Nanobody design against Cas2

The target is the bacterial CRISPR-associated endoribonuclease Cas2: MDATWFVVVSYDISDDARRNQAAQLLLDYGVRVQRSVYECRLDADAFARMKARLETIIDWETDSVRYYFLCRRCEDRTETSGQGRPPMGEPASVVI

Starting nanobody, numbered sequentially along the chain: EVQLVESGGGLVQAGGSLRLSCVASGIVSNFNPLAWYRQPPGNERDWVATIVGGLKFYADSVKGRFTVSRDNAKNTLYLQMNSLEPEDTATYYCWDYTREIWGQGTLVTVSS

Co-folded model of the target and the binder:
């Protein structure tokens, strides 16, 4: 039985097209929690596939992606302050 | 065109060791992430180990006995297999996640 990990993915990508591609890709693997931060639950195969696909998108000289593996107990200690504005491209609440 | 070529398989007695190699033939950059899989006779292909950057992942059945490693200068993936058991008998394949290609396989037979 293969273990799964809680992986936080954070990117710094300045180009709009590459950034949109990375964001769409990461939605296949996890949920967006900040504009450039995704939380994913991955086994080794999924992490390898995700990282390989991201590496075909980014510009190796200007972009970066960081992958943080959190242990189960460390997940429970995640704190958040503020709510901020929704990330660009998210629909606003609709009042009917 | 990139091809993966496994080698190092053979017949070995239980308790023995083998080292498998997987070499990319052709011009390859970023030979990573990579995996080893195995297919026992009459069964489906099973995951063995994956290497992603500096991280190594193993199936529970091989943890502590097998070690995956990579030599970037030689574009070669290795699998060191120790304390081999008859249940390790299989054709071993390497997998390149980036190019989505398999090698041809190398047969490992572990006799009792």

Every structure and binding outcome here comes from prediction, and nothing was measured.

1. The first design combined Ala59→Gly in CDR2 with Tyr97→Leu in CDR3, and was predicted to be severely damaging. In the starting nanobody, which served as the incumbent, Tyr97 hydrogen-bonded to the target's Asp45 and lay against its helical Ala48 and Arg49, while Ala59 made no consistent contact. The variant could not be placed reliably on Cas2. Leucine has no hydroxyl to offer Asp45, a plausible cause, although glycine may also have loosened CDR2.

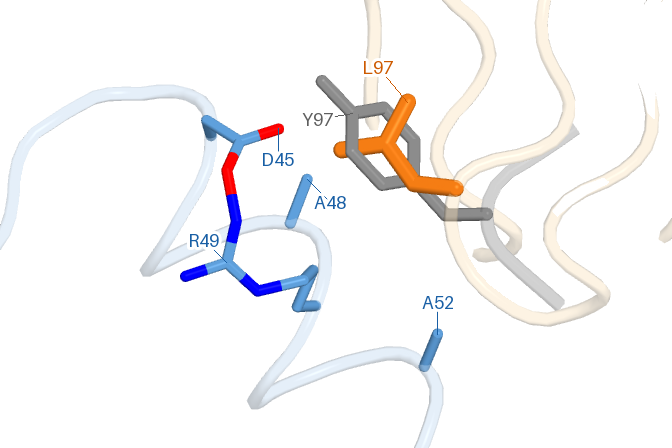
Tyr97→Leu overlaid on the incumbent near target Asp45, Ala48 and Arg49, with the old side chain gray, the new one orange and target residues blue. Only one of the repeated predictions is pictured each time, with dashes for its possible hydrogen bonds; the discussion ignores those that don't recur across predictions.

2. With Leu55→Ile in CDR2 and Tyr97→Gln, computed binding went down sharply. Leu55 had rested on Phe69, in a target strand, and the new design yielded no dependable complex. Isoleucine branches closer to the backbone than leucine, and glutamine can hydrogen-bond but has no ring to lay along the helix. Either difference could have mattered.

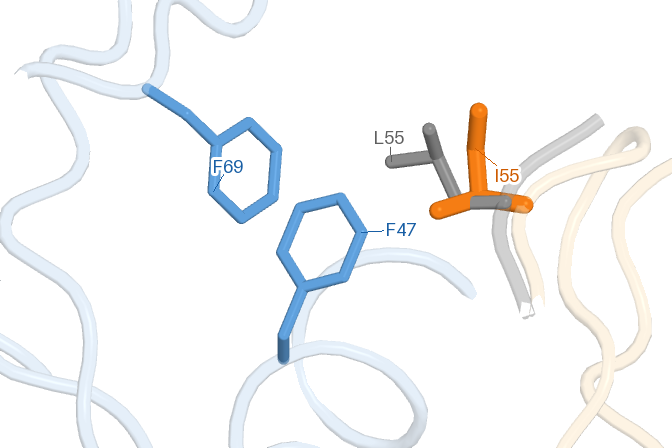
Leu55→Ile overlaid on the incumbent near target Phe47 and Phe69.

3. Phe57→Ile, alone in CDR2, was expected to hurt badly. The incumbent's Phe57 sat among the target's Trp5, Ala44, Phe47 and Phe69, a hydrophobic and largely aromatic patch. With isoleucine, the binding arrangement became uncertain. Hydrophobicity alone apparently could not stand in for a broad, flat ring.

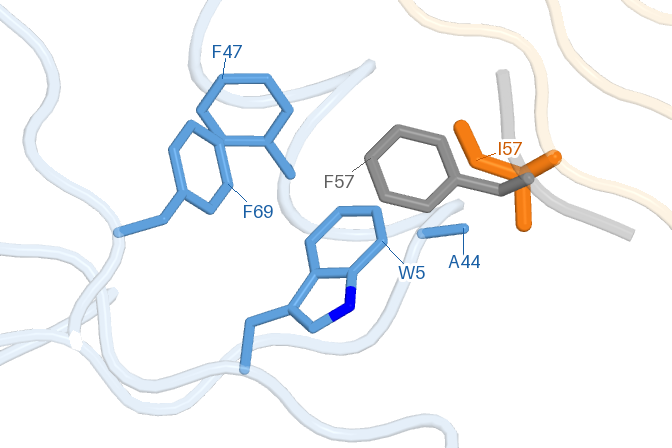
Phe57→Ile with target Trp5, Ala44, Phe47 and Phe69.

4. Phe57→Tyr was also predicted to be highly damaging. The ring that had met the target's aromatic patch was preserved, yet no trustworthy complex emerged. The only addition was a hydroxyl, which suggests that the patch lacked either room or a partner for a polar tip.

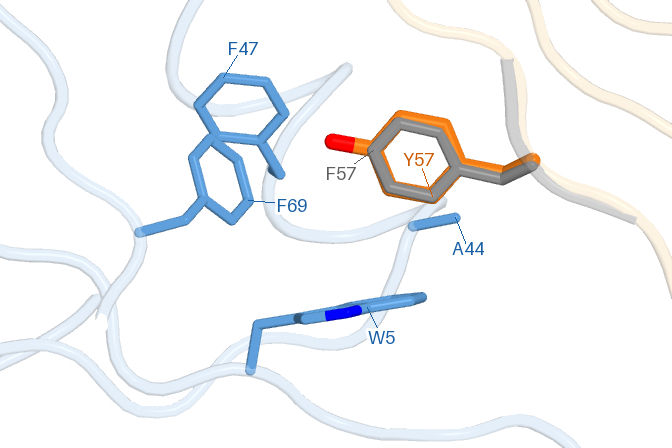
Phe57→Tyr overlaid on the incumbent near target Trp5, Ala44, Phe47 and Phe69.

5. Leu55→Tyr sent computed binding far down. The contact between leucine and the target's Phe69 gave way to a model with no reliable placement. An aromatic neighbor was evidently not enough to make a ring welcome, perhaps because tyrosine was too long or too polar for this spot.

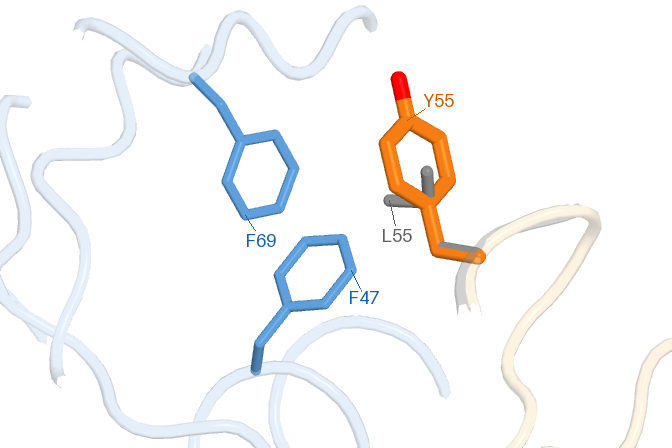
Leu55→Tyr overlaid on the incumbent near target Phe47 and Phe69.

6. Pairing Leu55→Val with Thr98→Ile in CDR3 was expected to hurt greatly. Leu55 had reached the target's Phe69, whereas Thr98 only grazed its Ala52, and the variant's position on Cas2 was left unresolved. The shorter valine may have fallen short of Phe69, but the two changes could not be judged separately.

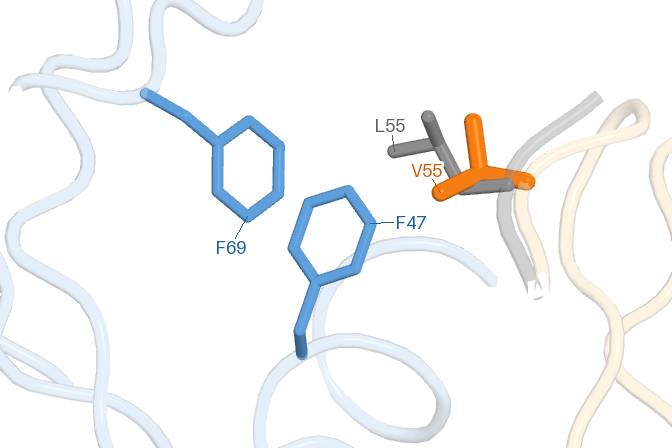
Leu55→Val overlaid on the incumbent near target Phe47 and Phe69.

7. Arg99→Gln in CDR3 was predicted to be advantageous, and this design became the incumbent. Neither arginine nor glutamine made a lasting contact with the target, so contacts did not explain the gain. The change removed a positive charge, and any effect through electrostatics or loop shape remained conjecture.

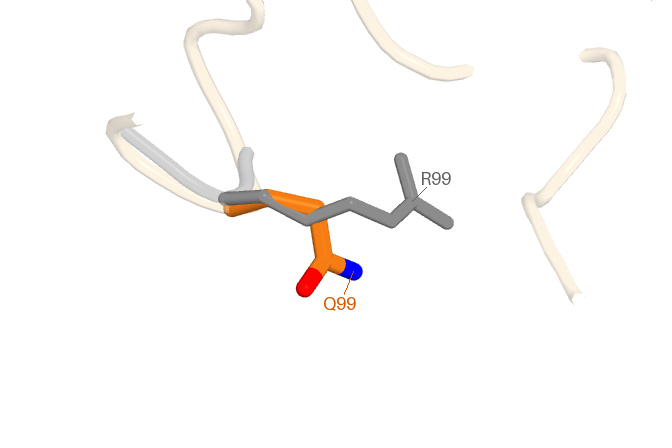
Arg99→Gln, with no target residue close enough to be drawn.

8. Computed binding went up with Pro33→Asn in CDR1, which was carried forward alongside Gln99. Proline had lain against the target's Ala48 and Ala52. Asparagine kept the Ala52 contact and formed hydrogen bonds to Lys51 and Glu55 on the same helix, and the binder's Asn30 gained a hydrogen bond to Glu55 as well. An amide can both donate and accept hydrogen bonds, which probably suited these oppositely charged neighbors.

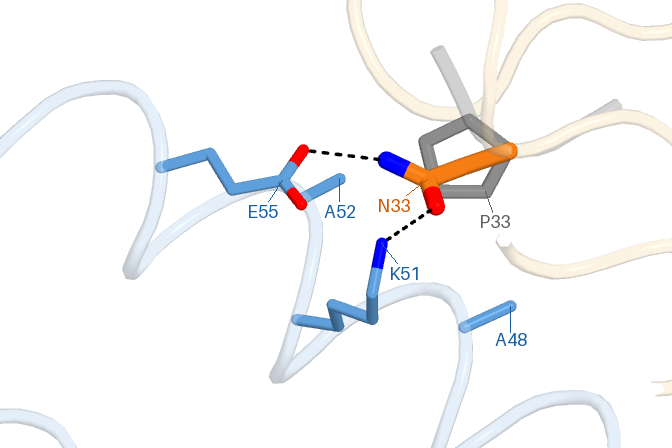
Pro33→Asn with target Ala48, Lys51, Ala52 and Glu55.

9. Leu55→Val together with Thr98→Met was predicted to be very damaging. In the incumbent, Leu55 now touched both Phe47 and Phe69 of the target, and valine held on to neither. Methionine settled against the target's Ala52 and Thr56, where threonine had merely brushed Ala52. The likeliest reading was that added contact at the edge could not repay the loss at the aromatic patch, though methionine may have carried its own cost.

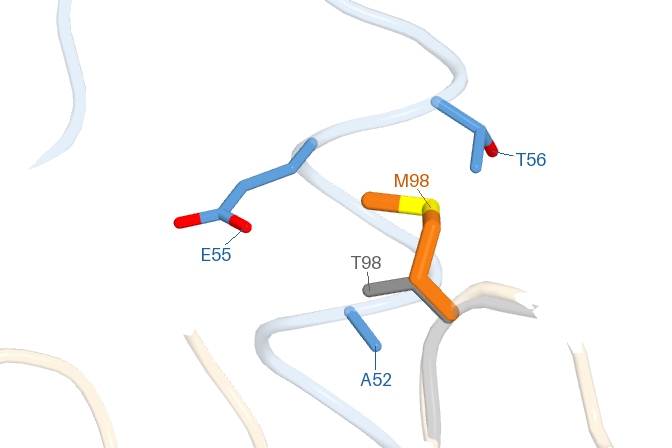
Thr98→Met with target Ala52, Glu55 and Thr56.

10. A steep fall in computed binding followed Phe57→Met with Tyr97→Val. In this incumbent, Phe57 contacted the target's Trp5 and Ala44, and Tyr97 still bonded to Asp45. The variant had no credible docked arrangement. Two rings and a hydroxyl had gone at once, so the loss could not be assigned to one position.

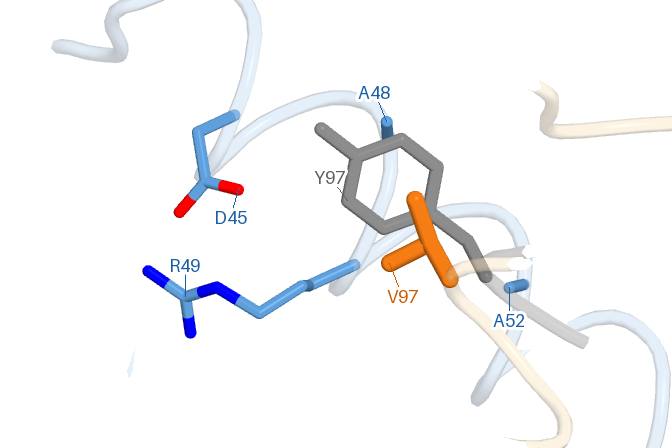
Tyr97→Val overlaid on the incumbent near target Asp45, Ala48, Arg49 and Ala52.

11. Thr50→Met and Leu55→Val, both in CDR2, were expected to hurt severely. Thr50 had only skimmed the target's Ala44 and Ala48, while Leu55 leaned on Phe47 and Phe69. No convincing complex was obtained. Methionine might have crowded the helix, but valine had now accompanied large losses with several different partners, casting suspicion on it without isolating it.

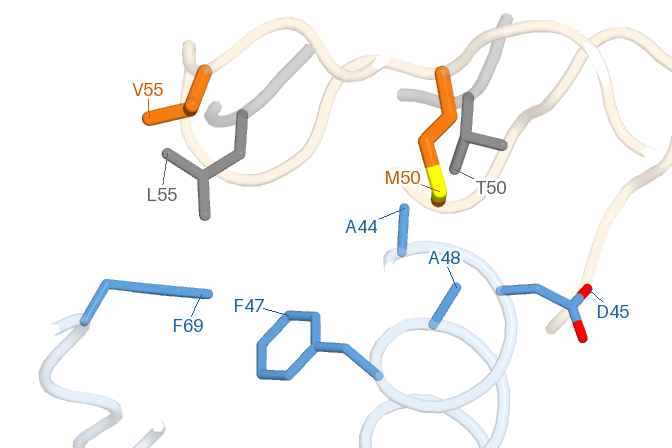
Thr50→Met and Leu55→Val with target Ala44, Asp45, Phe47, Ala48 and Phe69.

12. Asn33→Ala was predicted to be damaging, though not drastically. The hydrogen bonds to the target's Lys51 and Glu55 disappeared, leaving only glancing contact with Ala48 and Ala52. This supported the inference that asparagine had helped through its amide, and not simply by displacing proline.

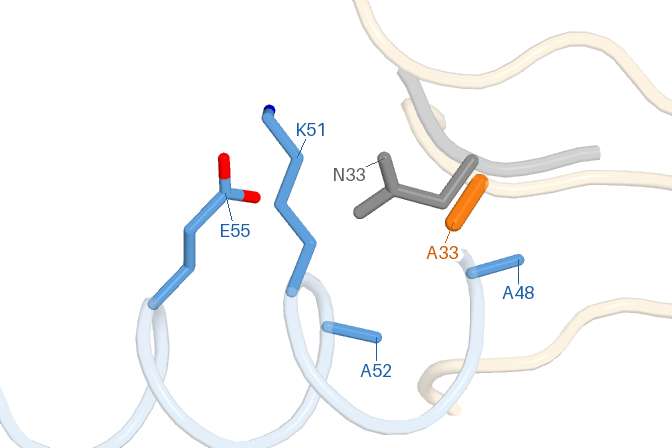
Asn33→Ala with target Ala48, Lys51, Ala52 and Glu55.

13. Under Asn30→Lys in CDR1 and Phe57→Leu, computed binding dropped a long way. Asn30 had hydrogen-bonded to the target's Glu55, and Phe57 had met Trp5 and Ala44. Lysine could in principle pair with a glutamate, but the model gave no dependable placement in which to see this. With the ring at 57 also gone, lysine's own effect stayed unknown.

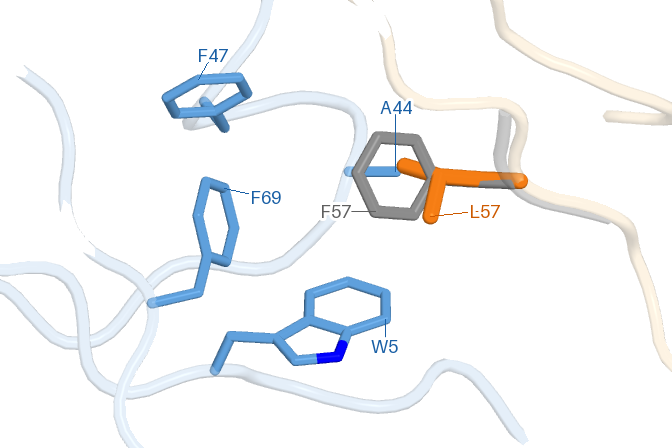
Phe57→Leu overlaid on the incumbent near target Trp5, Ala44, Phe47 and Phe69.

14. Asn33→Tyr was expected to hurt considerably. Asparagine had fitted against the target's Ala52 while bonding to Lys51 and Glu55, and with tyrosine the nanobody found no reliable seat. Since alanine had also given up those bonds at a smaller cost, the ring's bulk probably added a problem so close to the helix.

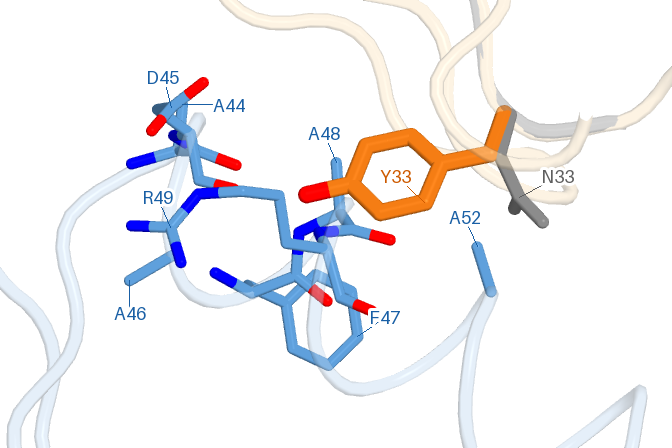
Asn33→Tyr overlaid on the incumbent near target Ala44, Asp45, Phe47, Ala48, Arg49 and Ala52.

15. Phe57→Leu, this time alone, was predicted to be strongly damaging. Leucine touched the target's Trp5 and Ala44 just as phenylalanine had, so the identity of the partners did not account for the loss. Taken with isoleucine and tyrosine, the result suggested a need for a ring that was both flat and wholly nonpolar.

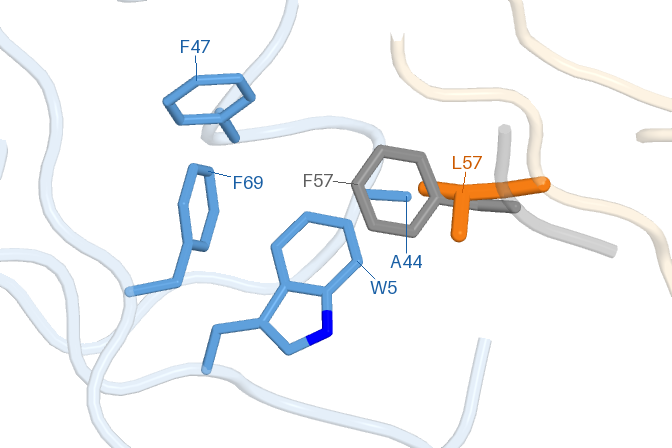
Phe57→Leu with target Trp5, Ala44, Phe47 and Phe69.

16. Tyr97→His drove computed binding steeply down. The incumbent's bond to the target's Asp45 and its contacts with Ala48 and Arg49 gave way to an uncertain complex. Histidine is aromatic and can donate a hydrogen bond, but it is shorter than tyrosine and may have been unable to reach the carboxylate.

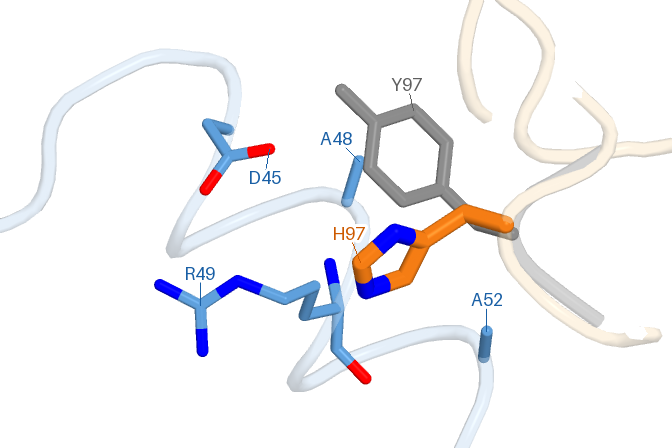
Tyr97→His overlaid on the incumbent near target Asp45, Ala48, Arg49 and Ala52.

17. Val52→Thr with Gly54→Asn, both in CDR2, was predicted to be advantageous, and both changes entered the incumbent. Valine had touched the target's Phe47, Ala48 and Lys51. Threonine, similar in shape, kept the first two contacts and made a hydrogen bond to Lys51. Position 54 had no persistent contact before or after. The new bond was an attractive explanation, but an effect of Asn54 on the loop could not be excluded.

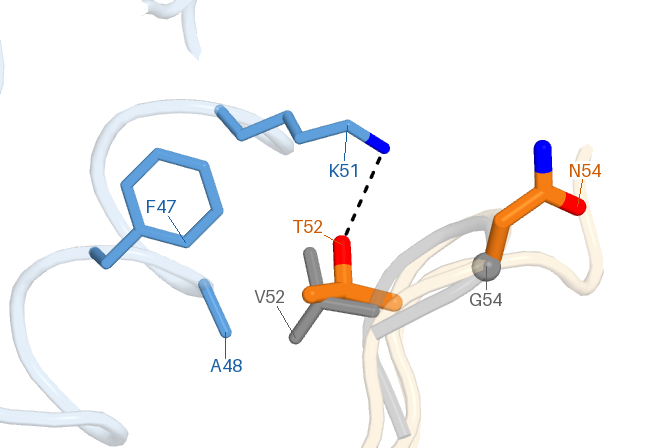
Val52→Thr and Gly54→Asn with target Phe47, Ala48 and Lys51.

18. Ala59→Val plus Tyr97→Met was expected to hurt substantially. Position 59 made only faint contact with the target's Asp2 in either form. Methionine still lay along Ala48 and Arg49 but lost all contact with Asp45, including the hydrogen bond. That pointed toward position 97, although the change at 59 was not tested alone.

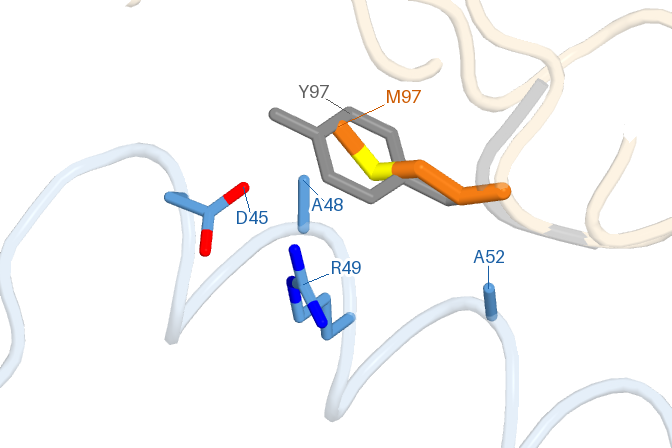
Tyr97→Met with target Asp45, Ala48, Arg49 and Ala52.

19. With Tyr97→Val by itself, computed binding went down heavily. Valine retained the target's Ala48 and Arg49 but not Asp45, and the bond from the binder's Asn30 to Glu55 also vanished. Nonpolar contact here therefore seemed insufficient, and tyrosine may have helped hold the wider interface in register.

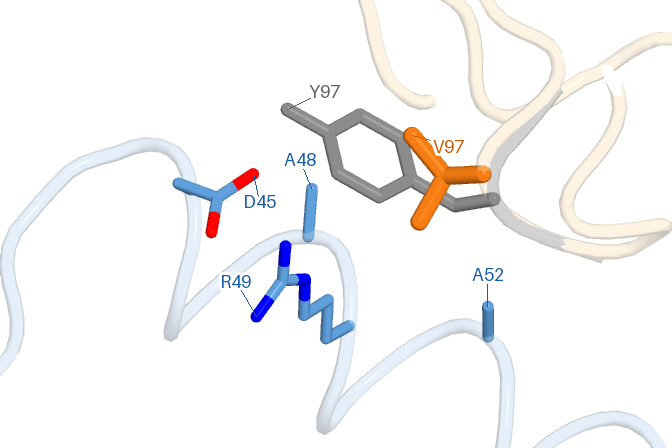
Tyr97→Val with target Asp45, Ala48, Arg49 and Ala52.

The best design overall was design 17, carrying Pro33→Asn, Val52→Thr, Gly54→Asn and Arg99→Gln. Its predicted binding was far better than that of the starting nanobody, and its interface was modelled with confidence.

Final sequence: EVQLVESGGGLVQAGGSLRLSCVASGIVSNFNNLAWYRQPPGNERDWVATITGNLKFYADSVKGRFTVSRDNAKNTLYLQMNSLEPEDTATYYCWDYTQEIWGQGTLVTVSS

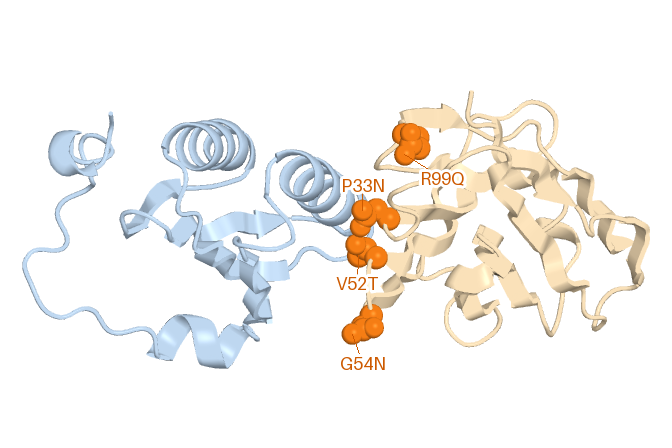
The whole final complex, with the target pale blue, the binder pale orange and the side chains that differ from the start as orange spheres.

On the target's aromatic patch, the predictions favored phenylalanine at binder position 57, facing Trp5, Ala44, Phe47 and Phe69, and leucine at 55, reaching Phe47 and Phe69. Along the target's helix, they favored tyrosine at 97, long enough to bond to Asp45 while covering Ala48 and Arg49. Toward Lys51 and Glu55 they favored compact, neutral polar side chains, most clearly Asn33, supported by Asn30 and Thr52. Gln99 was favored without an evident contact, and Asn54 was only ever judged together with Thr52.

The binder's framework also took part in the final model, although these positions were never varied. Tyr37 hydrogen-bonded to the target's Asp45, and Trp47 lay against Asp2 and Ala44. Asp60 made a backbone hydrogen bond with the target's Asp2, despite the nearness of their like charges.

The predictions argued against aliphatic or hydroxyl-bearing replacements for Phe57, and against tyrosine at 55, where valine and isoleucine also fared poorly in combinations. They likewise disfavored stripping the amide from position 33, placing a bulky ring there, or giving position 97 a side chain unable to bond to the target's Asp45.